# Reading an Interface: A Minibinder Against a Phage Connector Protein

The target is a phage gp6-like head-tail connector protein from Weeksellaceae; the chain shown may be one domain of it. Such proteins help join a phage's head to its tail.

Target: MKTLKERLRGLFDLTSKDETAEELYIILDDYISSVAVRLEREYNFKDFETGEDVGGDCFVTPPSKGEFYVAHKGIYEVMQVTHVYDSSRRAGTIYLKKARDLKPAG

The binder is an 84-residue minibinder.

Starting design: SEIDRELRFMGARIQGDQTIYRFEYRDNIIRVVEDYANNRIYVKAIRRDDDGRLEIVARTILRLSDIDESPEEIAKDFIRENGL

Predicted starting complex, target first:
């Protein structure tokens, strides 16, 4: 597996500006994604009104109370966020209340 | 197959010009991102390391316009191809 430095040096072997730009994009995306994922924490989602588990997501910075989480099935208001400080567990729970639907017409 | 039985859809979010789908398969998070602005699909397997931090253990990039499969089928193919 090549290091980041080795991959960047490889750009100087390319003869096309378009090829160089594409390879640089891939290198940057790989690096940024790896850093971002290691900073992410998992959060459980619960329905604010019922307390039922409704899924989860990973965030570096979770949405706060009063902000909105835009999902495929609709828009949800963040009603509460609880945090658990433990490196071996999920970082907390985000309680959601449906604000509006984003589903296709029909 | 075990993949068909064990793959669970955990939700999706819309972020800008991307739709980010999340699946679980055993101890893996399988993230499928449709990036409409760049005509790409990013697929990642994410697992906890020994310290409990998330890390990418497999990845691929596909051209969105070339793909006629659902995010669920993309995730299944990815799991098979990477032996997850």
């Amino acid at each position: 597996m090549k290091t980041l430095k080795e991959r960047l040096r490889g750009l100087f072997d390319l003869t096309s500006k378009d090829e160089t730009a594409e390879e640089l994009y891939i290198i940057l995306d790989d690096y940024i994604s790896s850093v971002a994922v290691r900073l992410e924490r998992e959060y459980n989602f619960k329905d604010f009104e019922t307390g039922e588990d409704v899924g989860g997501d990973c965030f570096v910075t979770p949405p706060s109370k009063g902000e909105f989480y835009v999902a495929h099935k609709g828009i949800y208001e963040v009603m509460q966020v609880t945090h658990v400080y433990d490196s071996s567990r999920r970082a907390g729970t985000i309680y959601l209340k449906k604000a509006r639907d984003l589903k296709p017409a029909g | 197959s075990e993949i068909d039985r064990e793959l669970r859809f955990m939700g999706a979010r819309i972020q800008g010009d991307q739709t980010i789908y999340r699946f679980e398969y055993r101890d893996n998070i399988i993230r499928v991102v449709e990036d409409y602005a760049n005509n790409r699909i990013y697929v990642k397997a994410i697992r906890r390391d020994d310290d409990g931090r998330l890390e990418i253990v497999a990845r691929t990039i596909l051209r969105l316009s070339d793909i006629d499969e659902s995010p669920e089928e993309i995730a299944k193919d990815f799991i098979r191809e990477n032996g997850l």

Structures and outcomes here are computed, not measured: each effect on binding is inferred from how a structure prediction model judged the interface.

## The site

The target offers a helix carrying Asp29, Asp30, Ser33, Val37 and Arg38, then strands with Glu40 and Glu42 near their start, a Gly55-Gly56-Asp57 stretch, and an edge at Tyr69 to His72. Arg89 and Arg90 sit in a nearby loop. In the starting design, binder strand 1 paired backbone to backbone with target Val70 and His72, Arg22 on strand 2 reached Gly56, Asp57 and Tyr69, and strands 4 and 5 covered the helix. This was the first incumbent.

## Trial 1: Arg13 to Pro, Arg22 to Tyr, Asn38 to Tyr, Asp49 to Asn

It was through arginine 13 to proline, arginine 22 to tyrosine, asparagine 38 to tyrosine and aspartate 49 to asparagine that the binder was modified, and its predicted affinity fell sharply. Arg13 and Arg22 had both formed salt bridges with target Asp57, and Asp49 one with target Arg38; Asn38 had no steady contact. The model could not place the variant reliably, but losing two positive charges facing Asp57 probably hurt.

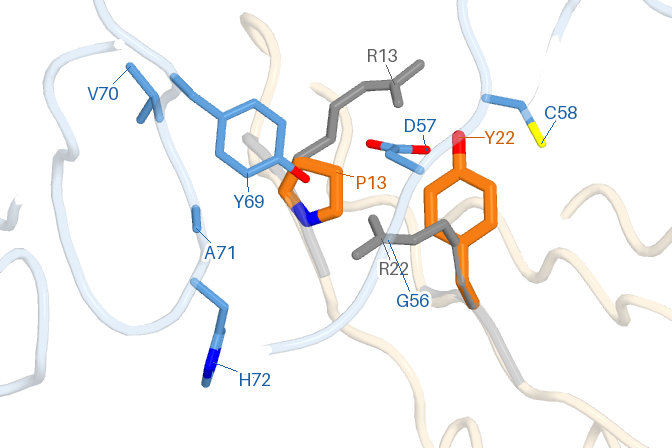
Arginine 13 to proline and arginine 22 to tyrosine, laid onto the earlier pose near target Gly56, Asp57, Tyr69 and His72; old side chains are gray, new ones orange and target residues blue. Here and below, any dashes link polar atoms that lie close in one sampled model; some don't hold up in repeat predictions, and the text doesn't count them.

## Trial 2: Ile14 to Ser, Arg22 to Glu, Asp35 to Asn, Leu54 to Val

Isoleucine 14 to serine, arginine 22 to glutamate, aspartate 35 to asparagine and leucine 54 to valine in the binder: a set predicted to weaken binding greatly. Ile14 had packed on target His72, and Leu54 on Val37, Glu40 and Glu42; Asp35 touched nothing steadily. The variant's own contacts could not be read. Glutamate 22 likely repelled Asp57, the acid that arginine had paired with.

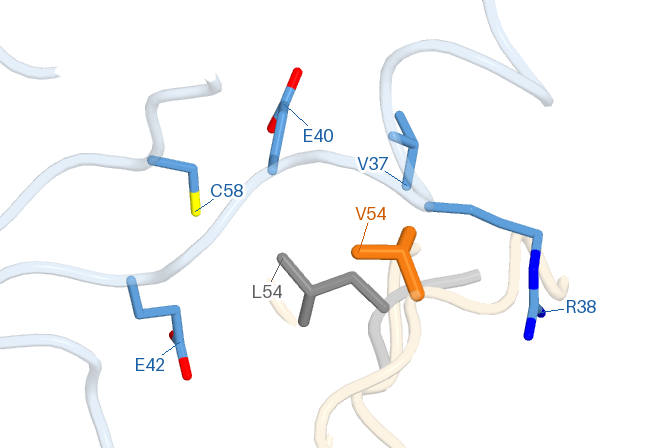
Leucine 54 to valine, laid onto the earlier pose near target Val37, Arg38, Glu40, Glu42 and Cys58.

## Trial 3: Ala12 to Ser, Tyr21 to Ile, Arg22 to Thr, Arg40 to His

Basically, alanine 12 to serine, tyrosine 21 to isoleucine, arginine 22 to threonine and arginine 40 to histidine pushed predicted binding downward. Thr22 kept only a hydrogen bond to target Asp57, and Ser12 lost the His72 pairing, bonding through its backbone to Tyr69 instead. His40 still packed on Tyr25, while Tyr21 had made only marginal contact. Binder Arg31 gained a salt bridge with Asp57, but uncharged threonine probably could not replace arginine's charge pairing.

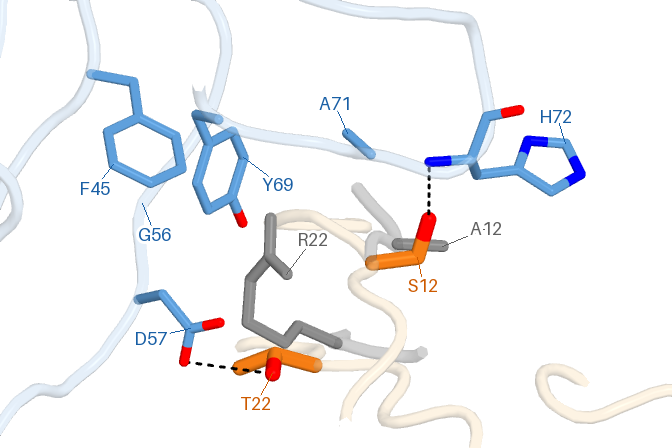
Alanine 12 to serine and arginine 22 to threonine, near target Phe45, Gly56, Asp57, Tyr69 and His72.

## Trial 4: Arg22 to Lys, Glu55 to Asp

The short version for arginine 22 to lysine with glutamate 55 to aspartate: likely much worse binding. Both swaps kept their charge. Arg22 had combined a salt bridge to target Asp57 with hydrogen bonds to Tyr69 and the Gly56 backbone; Glu55 had paired with Arg38. With no dependable pose, the new contacts are unknown. Lysine has fewer hydrogen-bonding groups and aspartate is shorter, so either may have fallen short.

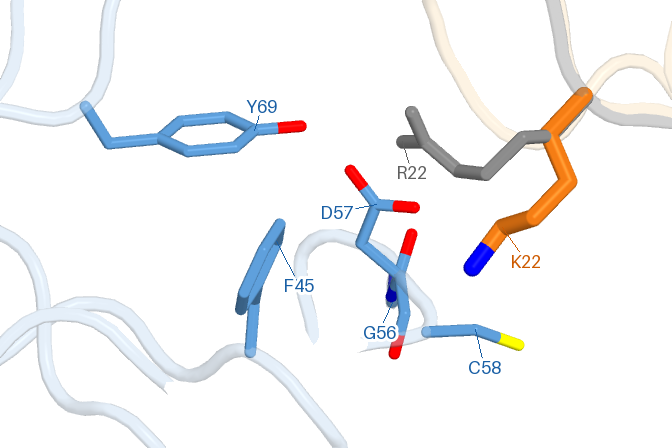
Arginine 22 to lysine, laid onto the earlier pose near target Phe45, Gly56, Asp57, Cys58 and Tyr69.

## Trial 5: Ala12 to Phe, Arg40 to Lys, Gly52 to Glu, Leu54 to Lys

As for alanine 12 to phenylalanine, arginine 40 to lysine, glycine 52 to glutamate and leucine 54 to lysine, the binder ended up with worse predicted binding. Phe12 kept its place against target His72, and Lys54 gained a salt bridge with Glu40 while still packing on Val37. Glu52 found no steady partner. Lys40, however, lost arginine's contacts with Glu22 and Tyr25, and binder Glu55 lost Arg38. Those lost polar links probably outweighed the new one.

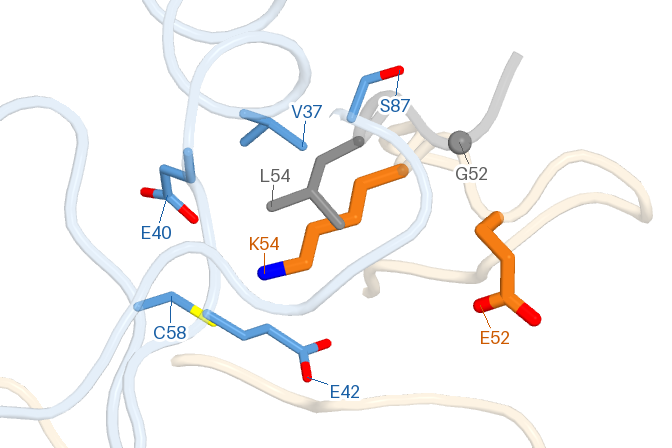
Leucine 54 to lysine and glycine 52 to glutamate, near target Val37, Glu40, Glu42, Cys58 and Ser87.

## Trial 6: Ala12 to Glu, Arg13 to Asn, Glu55 to Asn, Arg59 to Glu

Bottom line on alanine 12 to glutamate, arginine 13 to asparagine, glutamate 55 to asparagine and arginine 59 to glutamate: much poorer predicted binding. Three of these positions had held salt bridges: Arg13 with target Asp57, Glu55 with Arg38, Arg59 with Asp30. No reliable pose emerged. Two pairings lost a charged partner and the third was reversed, setting glutamate against Asp30, which likely caused repulsion.

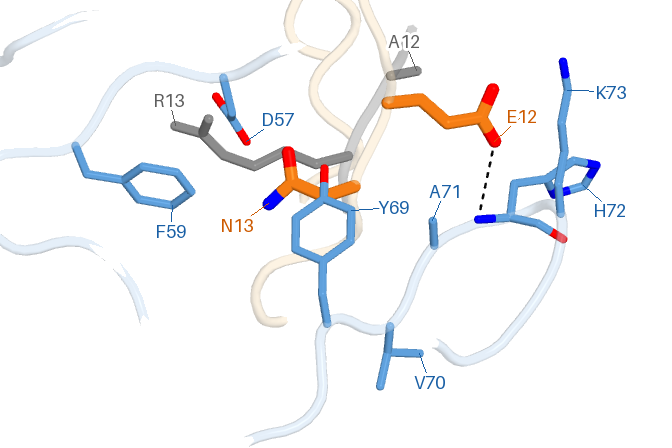
Arginine 13 to asparagine and alanine 12 to glutamate, near target Asp57, Phe59, Tyr69, Val70 and His72.

## Trial 7: Ile14 to Gln, Leu54 to Met

It was through isoleucine 14 to glutamine and leucine 54 to methionine that the binder was modified, and its predicted affinity fell. Gln14 kept the backbone pairing with target Val70 and packed there rather than on His72. Met54 left Val37 and Glu42 for Arg41 and Cys58. Elsewhere, Asp49 lost its salt bridge with Arg38. Polar glutamine is probably a poorer partner for Val70 than isoleucine would be, though the two swaps were not separated.

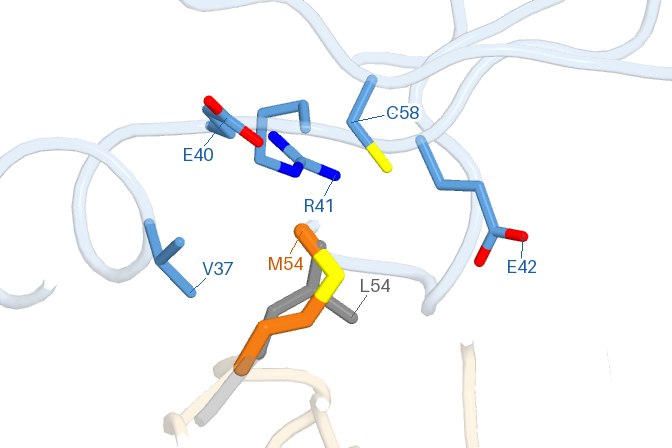
Leucine 54 to methionine, near target Val37, Glu40, Arg41, Glu42 and Cys58.

## Trial 8: Arg48 to Leu, Glu55 to Tyr, Ile56 to Gln, Arg59 to Ser

Arginine 48 to leucine, glutamate 55 to tyrosine, isoleucine 56 to glutamine and arginine 59 to serine in the binder: a set predicted to leave binding about as it was, so the incumbent stayed. Salt bridges to target Glu42, Arg38 and Asp30 disappeared. In return, Leu48 packed on Arg89, Tyr55 on Arg38 and Gln56 on Ser34. New packing may have offset the lost charge pairs.

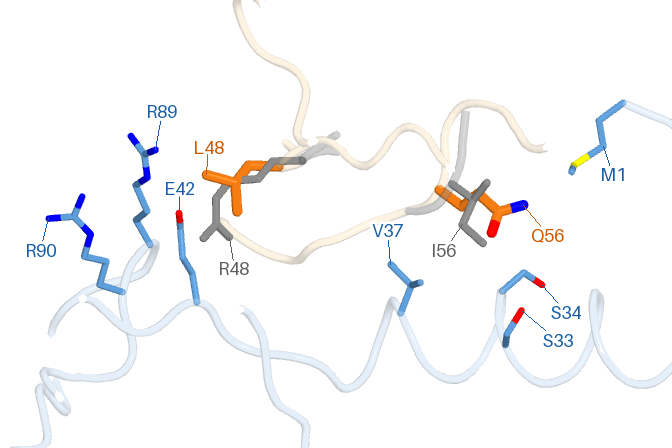
Arginine 48 to leucine and isoleucine 56 to glutamine, near target Ser33, Ser34, Val37, Glu42 and Arg89.

## Trial 9: Met10 to Asn, Arg48 to Tyr

Basically, methionine 10 to asparagine with arginine 48 to tyrosine pushed predicted binding upward, and the variant became the incumbent. Position 10 made only faint contact with the target's glycine stretch before and after. Tyr48 exchanged arginine's salt bridge with target Glu42 for a hydrogen bond, and also packed on Arg89. A side chain both aromatic and polar probably suits that pair, although the swaps were not tested apart.

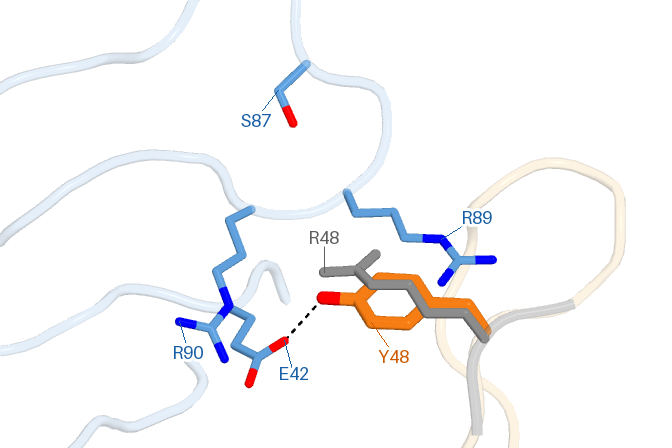
Arginine 48 to tyrosine, near target Glu42, Ser87, Arg89 and Arg90.

## Trial 10: Glu24 to Asp, Asn38 to Lys, Gly52 to Asp, Ile56 to Gln

The short version for glutamate 24 to aspartate, asparagine 38 to lysine, glycine 52 to aspartate and isoleucine 56 to glutamine: likely better binding, and a new incumbent. Asp24 lost a salt bridge with target Arg90, and Lys38 had no steady contact. Asp52 gained a salt bridge with Arg89. Gln56 hydrogen-bonded to Asp30, Ser33 and Ser34 while still packing on Val37. Its polar amide probably fits this helix face better than isoleucine, but no single swap can claim the gain.

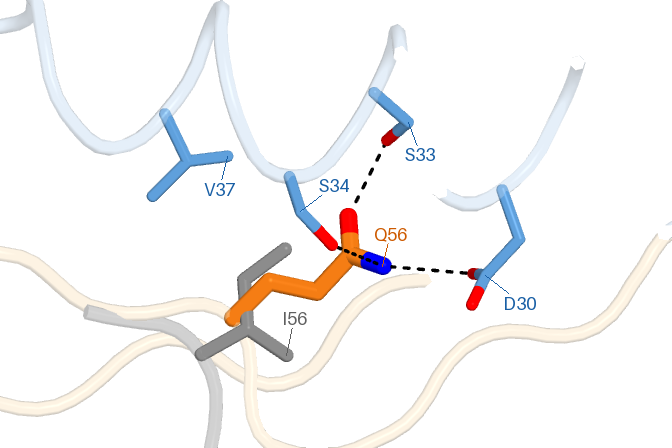
Isoleucine 56 to glutamine, near target Asp30, Ser33, Ser34 and Val37.

## Trial 11: Arg22 to Tyr, Asp52 to Gly

As for arginine 22 to tyrosine with aspartate 52 to glycine, the binder ended up with far worse predicted binding. In the incumbent, Arg22 bridged to target Glu42 and hydrogen-bonded to the Gly56 backbone; Tyr22 only packed on Asp57. Gly52 gave up the salt bridge with Arg89. Losing two charge pairs at once is the likely cause.

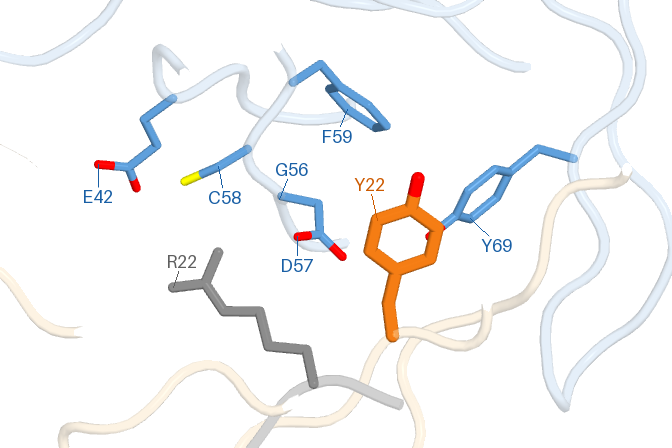
Arginine 22 to tyrosine, near target Glu42, Gly56, Asp57, Phe59 and Tyr69.

## Trial 12: Ile14 to Val, Tyr48 to Val

Bottom line on isoleucine 14 to valine with tyrosine 48 to valine: poorer predicted binding. Val14 kept the backbone pairing with target Val70 but lost its side-chain packing there. Val48 still packed on Arg89 but dropped the hydrogen bond to Glu42, which its nonpolar side chain cannot make. Both losses may have contributed.

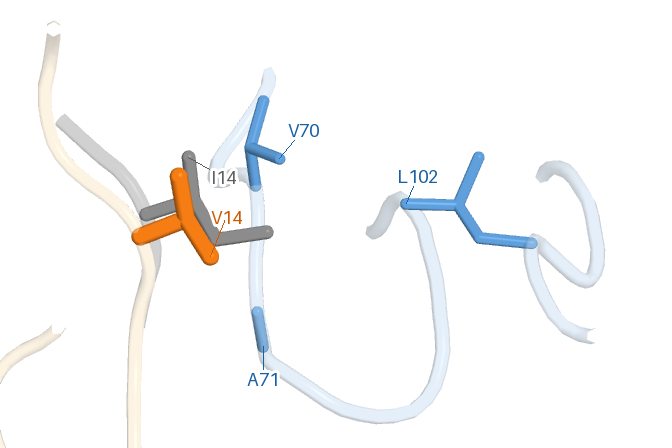
Isoleucine 14 to valine, near target Val70, Ala71 and Leu102.

## Trial 13: Gly11 to Ile, Gln15 to Ile, Asn39 to Gly, Arg53 to Ile

It was through glycine 11 to isoleucine, glutamine 15 to isoleucine, asparagine 39 to glycine and arginine 53 to isoleucine that the binder was modified, and its predicted affinity rose, making it the incumbent. Ile11 packed on target Phe45 and Ala71, where glycine had touched nothing; Ile53 packed on Arg38. Positions 15 and 39 stayed without steady contact. Asn10 now hydrogen-bonded to the Gly56 backbone, though Arg13 lost its salt bridge with Asp57. The added nonpolar surface at position 11 probably helped.

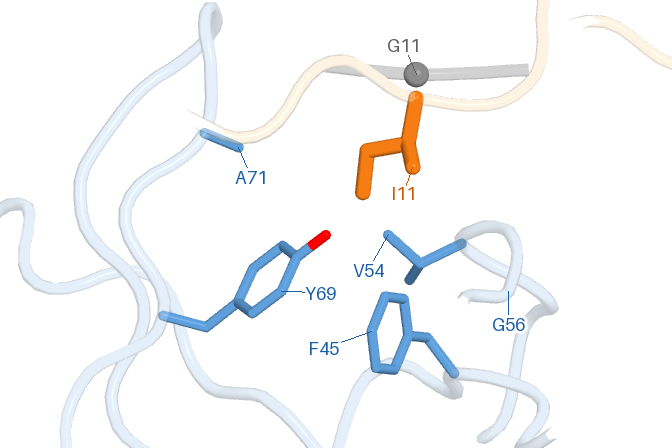
Glycine 11 to isoleucine, near target Phe45, Val54, Gly56, Tyr69 and Ala71.

## Trial 14: Phe9 to Leu, Ile11 to Leu, Ile14 to Leu, Leu54 to Gln

Phenylalanine 9, isoleucine 11 and isoleucine 14, each to leucine, with leucine 54 to glutamine in the binder: a set predicted to weaken binding greatly. Phe9 had packed on target His72, Ile11 on Phe45 and Ala71, Ile14 on Ala71, and Leu54 on Glu40, Arg41 and Cys58. No trustworthy pose shows what replaced them. Losing the aromatic ring beside His72 may have mattered, but the four swaps cannot be untangled.

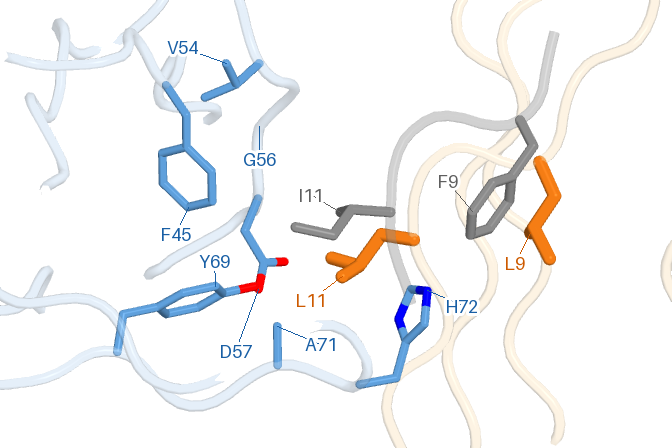
Isoleucine 11 to leucine and phenylalanine 9 to leucine, near target Phe45, Val54, Tyr69, Ala71 and His72.

## Trial 15: Ile11 to Met, Ile14 to Val, Tyr48 to His, Arg59 to Ala

Basically, isoleucine 11 to methionine, isoleucine 14 to valine, tyrosine 48 to histidine and arginine 59 to alanine pushed predicted binding sharply downward. Arg59 had paired with target Asp29 and Asp30 and hydrogen-bonded to Ser33; Tyr48 had joined Glu42 and Arg89. The new arrangement could not be resolved. Alanine has no charge to offer the two aspartates, a probable part of the loss.

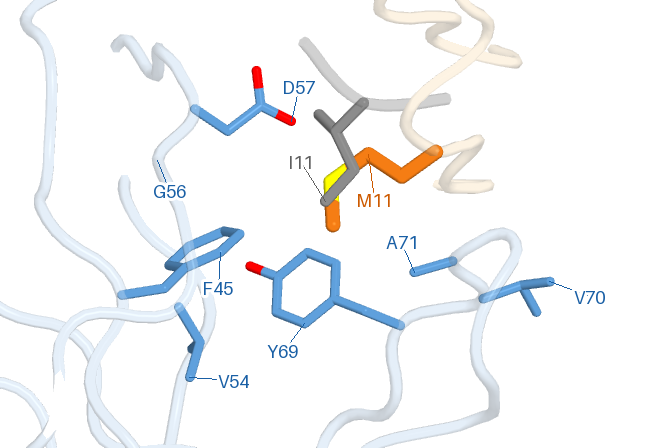
Isoleucine 11 to methionine, near target Phe45, Val54, Gly56, Tyr69 and Ala71.

## Trial 16: Ile14 to Val, Ile46 to Val, Tyr48 to Lys, Leu54 to Asp

The short version for isoleucine 14 to valine, isoleucine 46 to valine, tyrosine 48 to lysine and leucine 54 to aspartate: likely much worse binding. Ile46 had packed on target Val37, and Leu54 beside Glu40. The variant's contacts remained uncertain, but aspartate 54 would probably be repelled by Glu40.

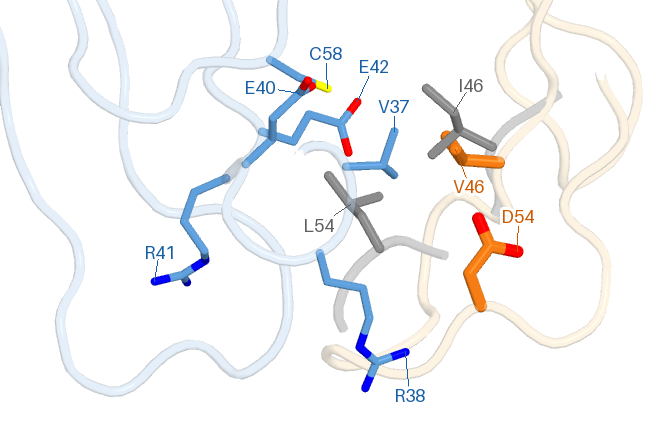
Leucine 54 to aspartate and isoleucine 46 to valine, laid onto the earlier pose near target Val37, Glu40, Arg41 and Cys58.

## Trial 17: Ala12 to Val, Arg22 to Asp, Arg31 to His, Leu54 to Met

As for alanine 12 to valine, arginine 22 to aspartate, arginine 31 to histidine and leucine 54 to methionine, the binder ended up with far worse predicted binding. Arg22 had bridged to target Glu42, and Arg31 to Glu40. No pose was reliable enough to read. Aspartate 22 probably turned attraction to Glu42 into repulsion.

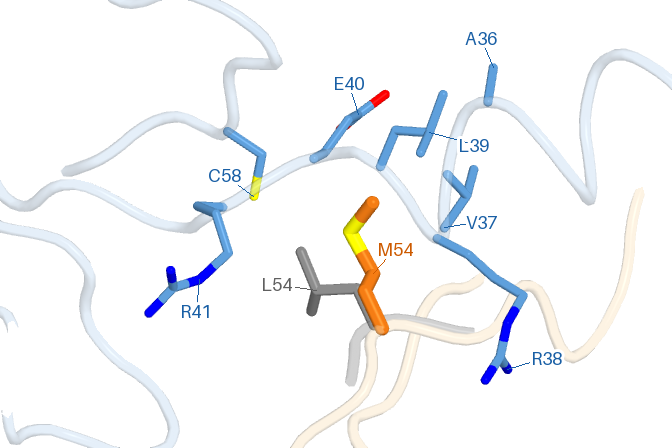
Leucine 54 to methionine, laid onto the earlier pose near target Val37, Arg38, Glu40, Arg41 and Cys58.

## The final design

The variant from trial 13 was the overall best, with predicted binding far better than the starting design's.

Final design: SEIDRELRFNIARIIGDQTIYRFDYRDNIIRVVEDYAKGRIYVKAIRYDDDDILEQVARTILRLSDIDESPEEIAKDFIRENGL

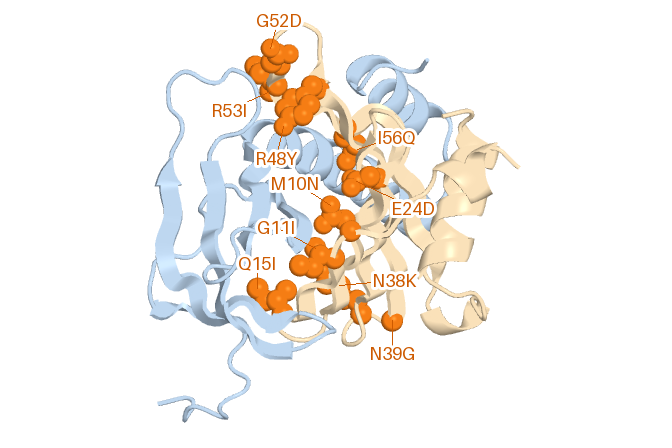
The whole final complex, target in pale blue and binder in pale orange, with side chains that differ from the start shown as orange spheres.

## What this target wants from a binder

The predictions favor a strand 1 that pairs with the target's Val70 and His72 edge. Isoleucine suited position 14, and every replacement there, polar or nonpolar, came in a losing set. Small Ala12 followed the same pattern. Isoleucine 11 arrived with a gain, covering Phe45 and Ala71, while leucine and methionine there appeared only in losing sets.

Arginine is the favored side chain at position 22, near Gly56, Asp57 and Glu42. Lysine, threonine, tyrosine and acids all accompanied losses, though never alone. Against the helix, Gln56 can serve Asp30 and the serines, and Arg59 the aspartates; an acid at 59 is best avoided. Glu55 suits Arg38, though tyrosine at 55 and serine at 59 sat in a set that came out even.

Nonpolar Leu54 is the safer choice beside Glu40 and Arg41, since all its replacements came in losing sets. Tyr48 and Asp52 look well matched to Arg89, with Tyr48 also reaching Glu42. Since swaps were always made together, these are preferences to test singly, not settled rules.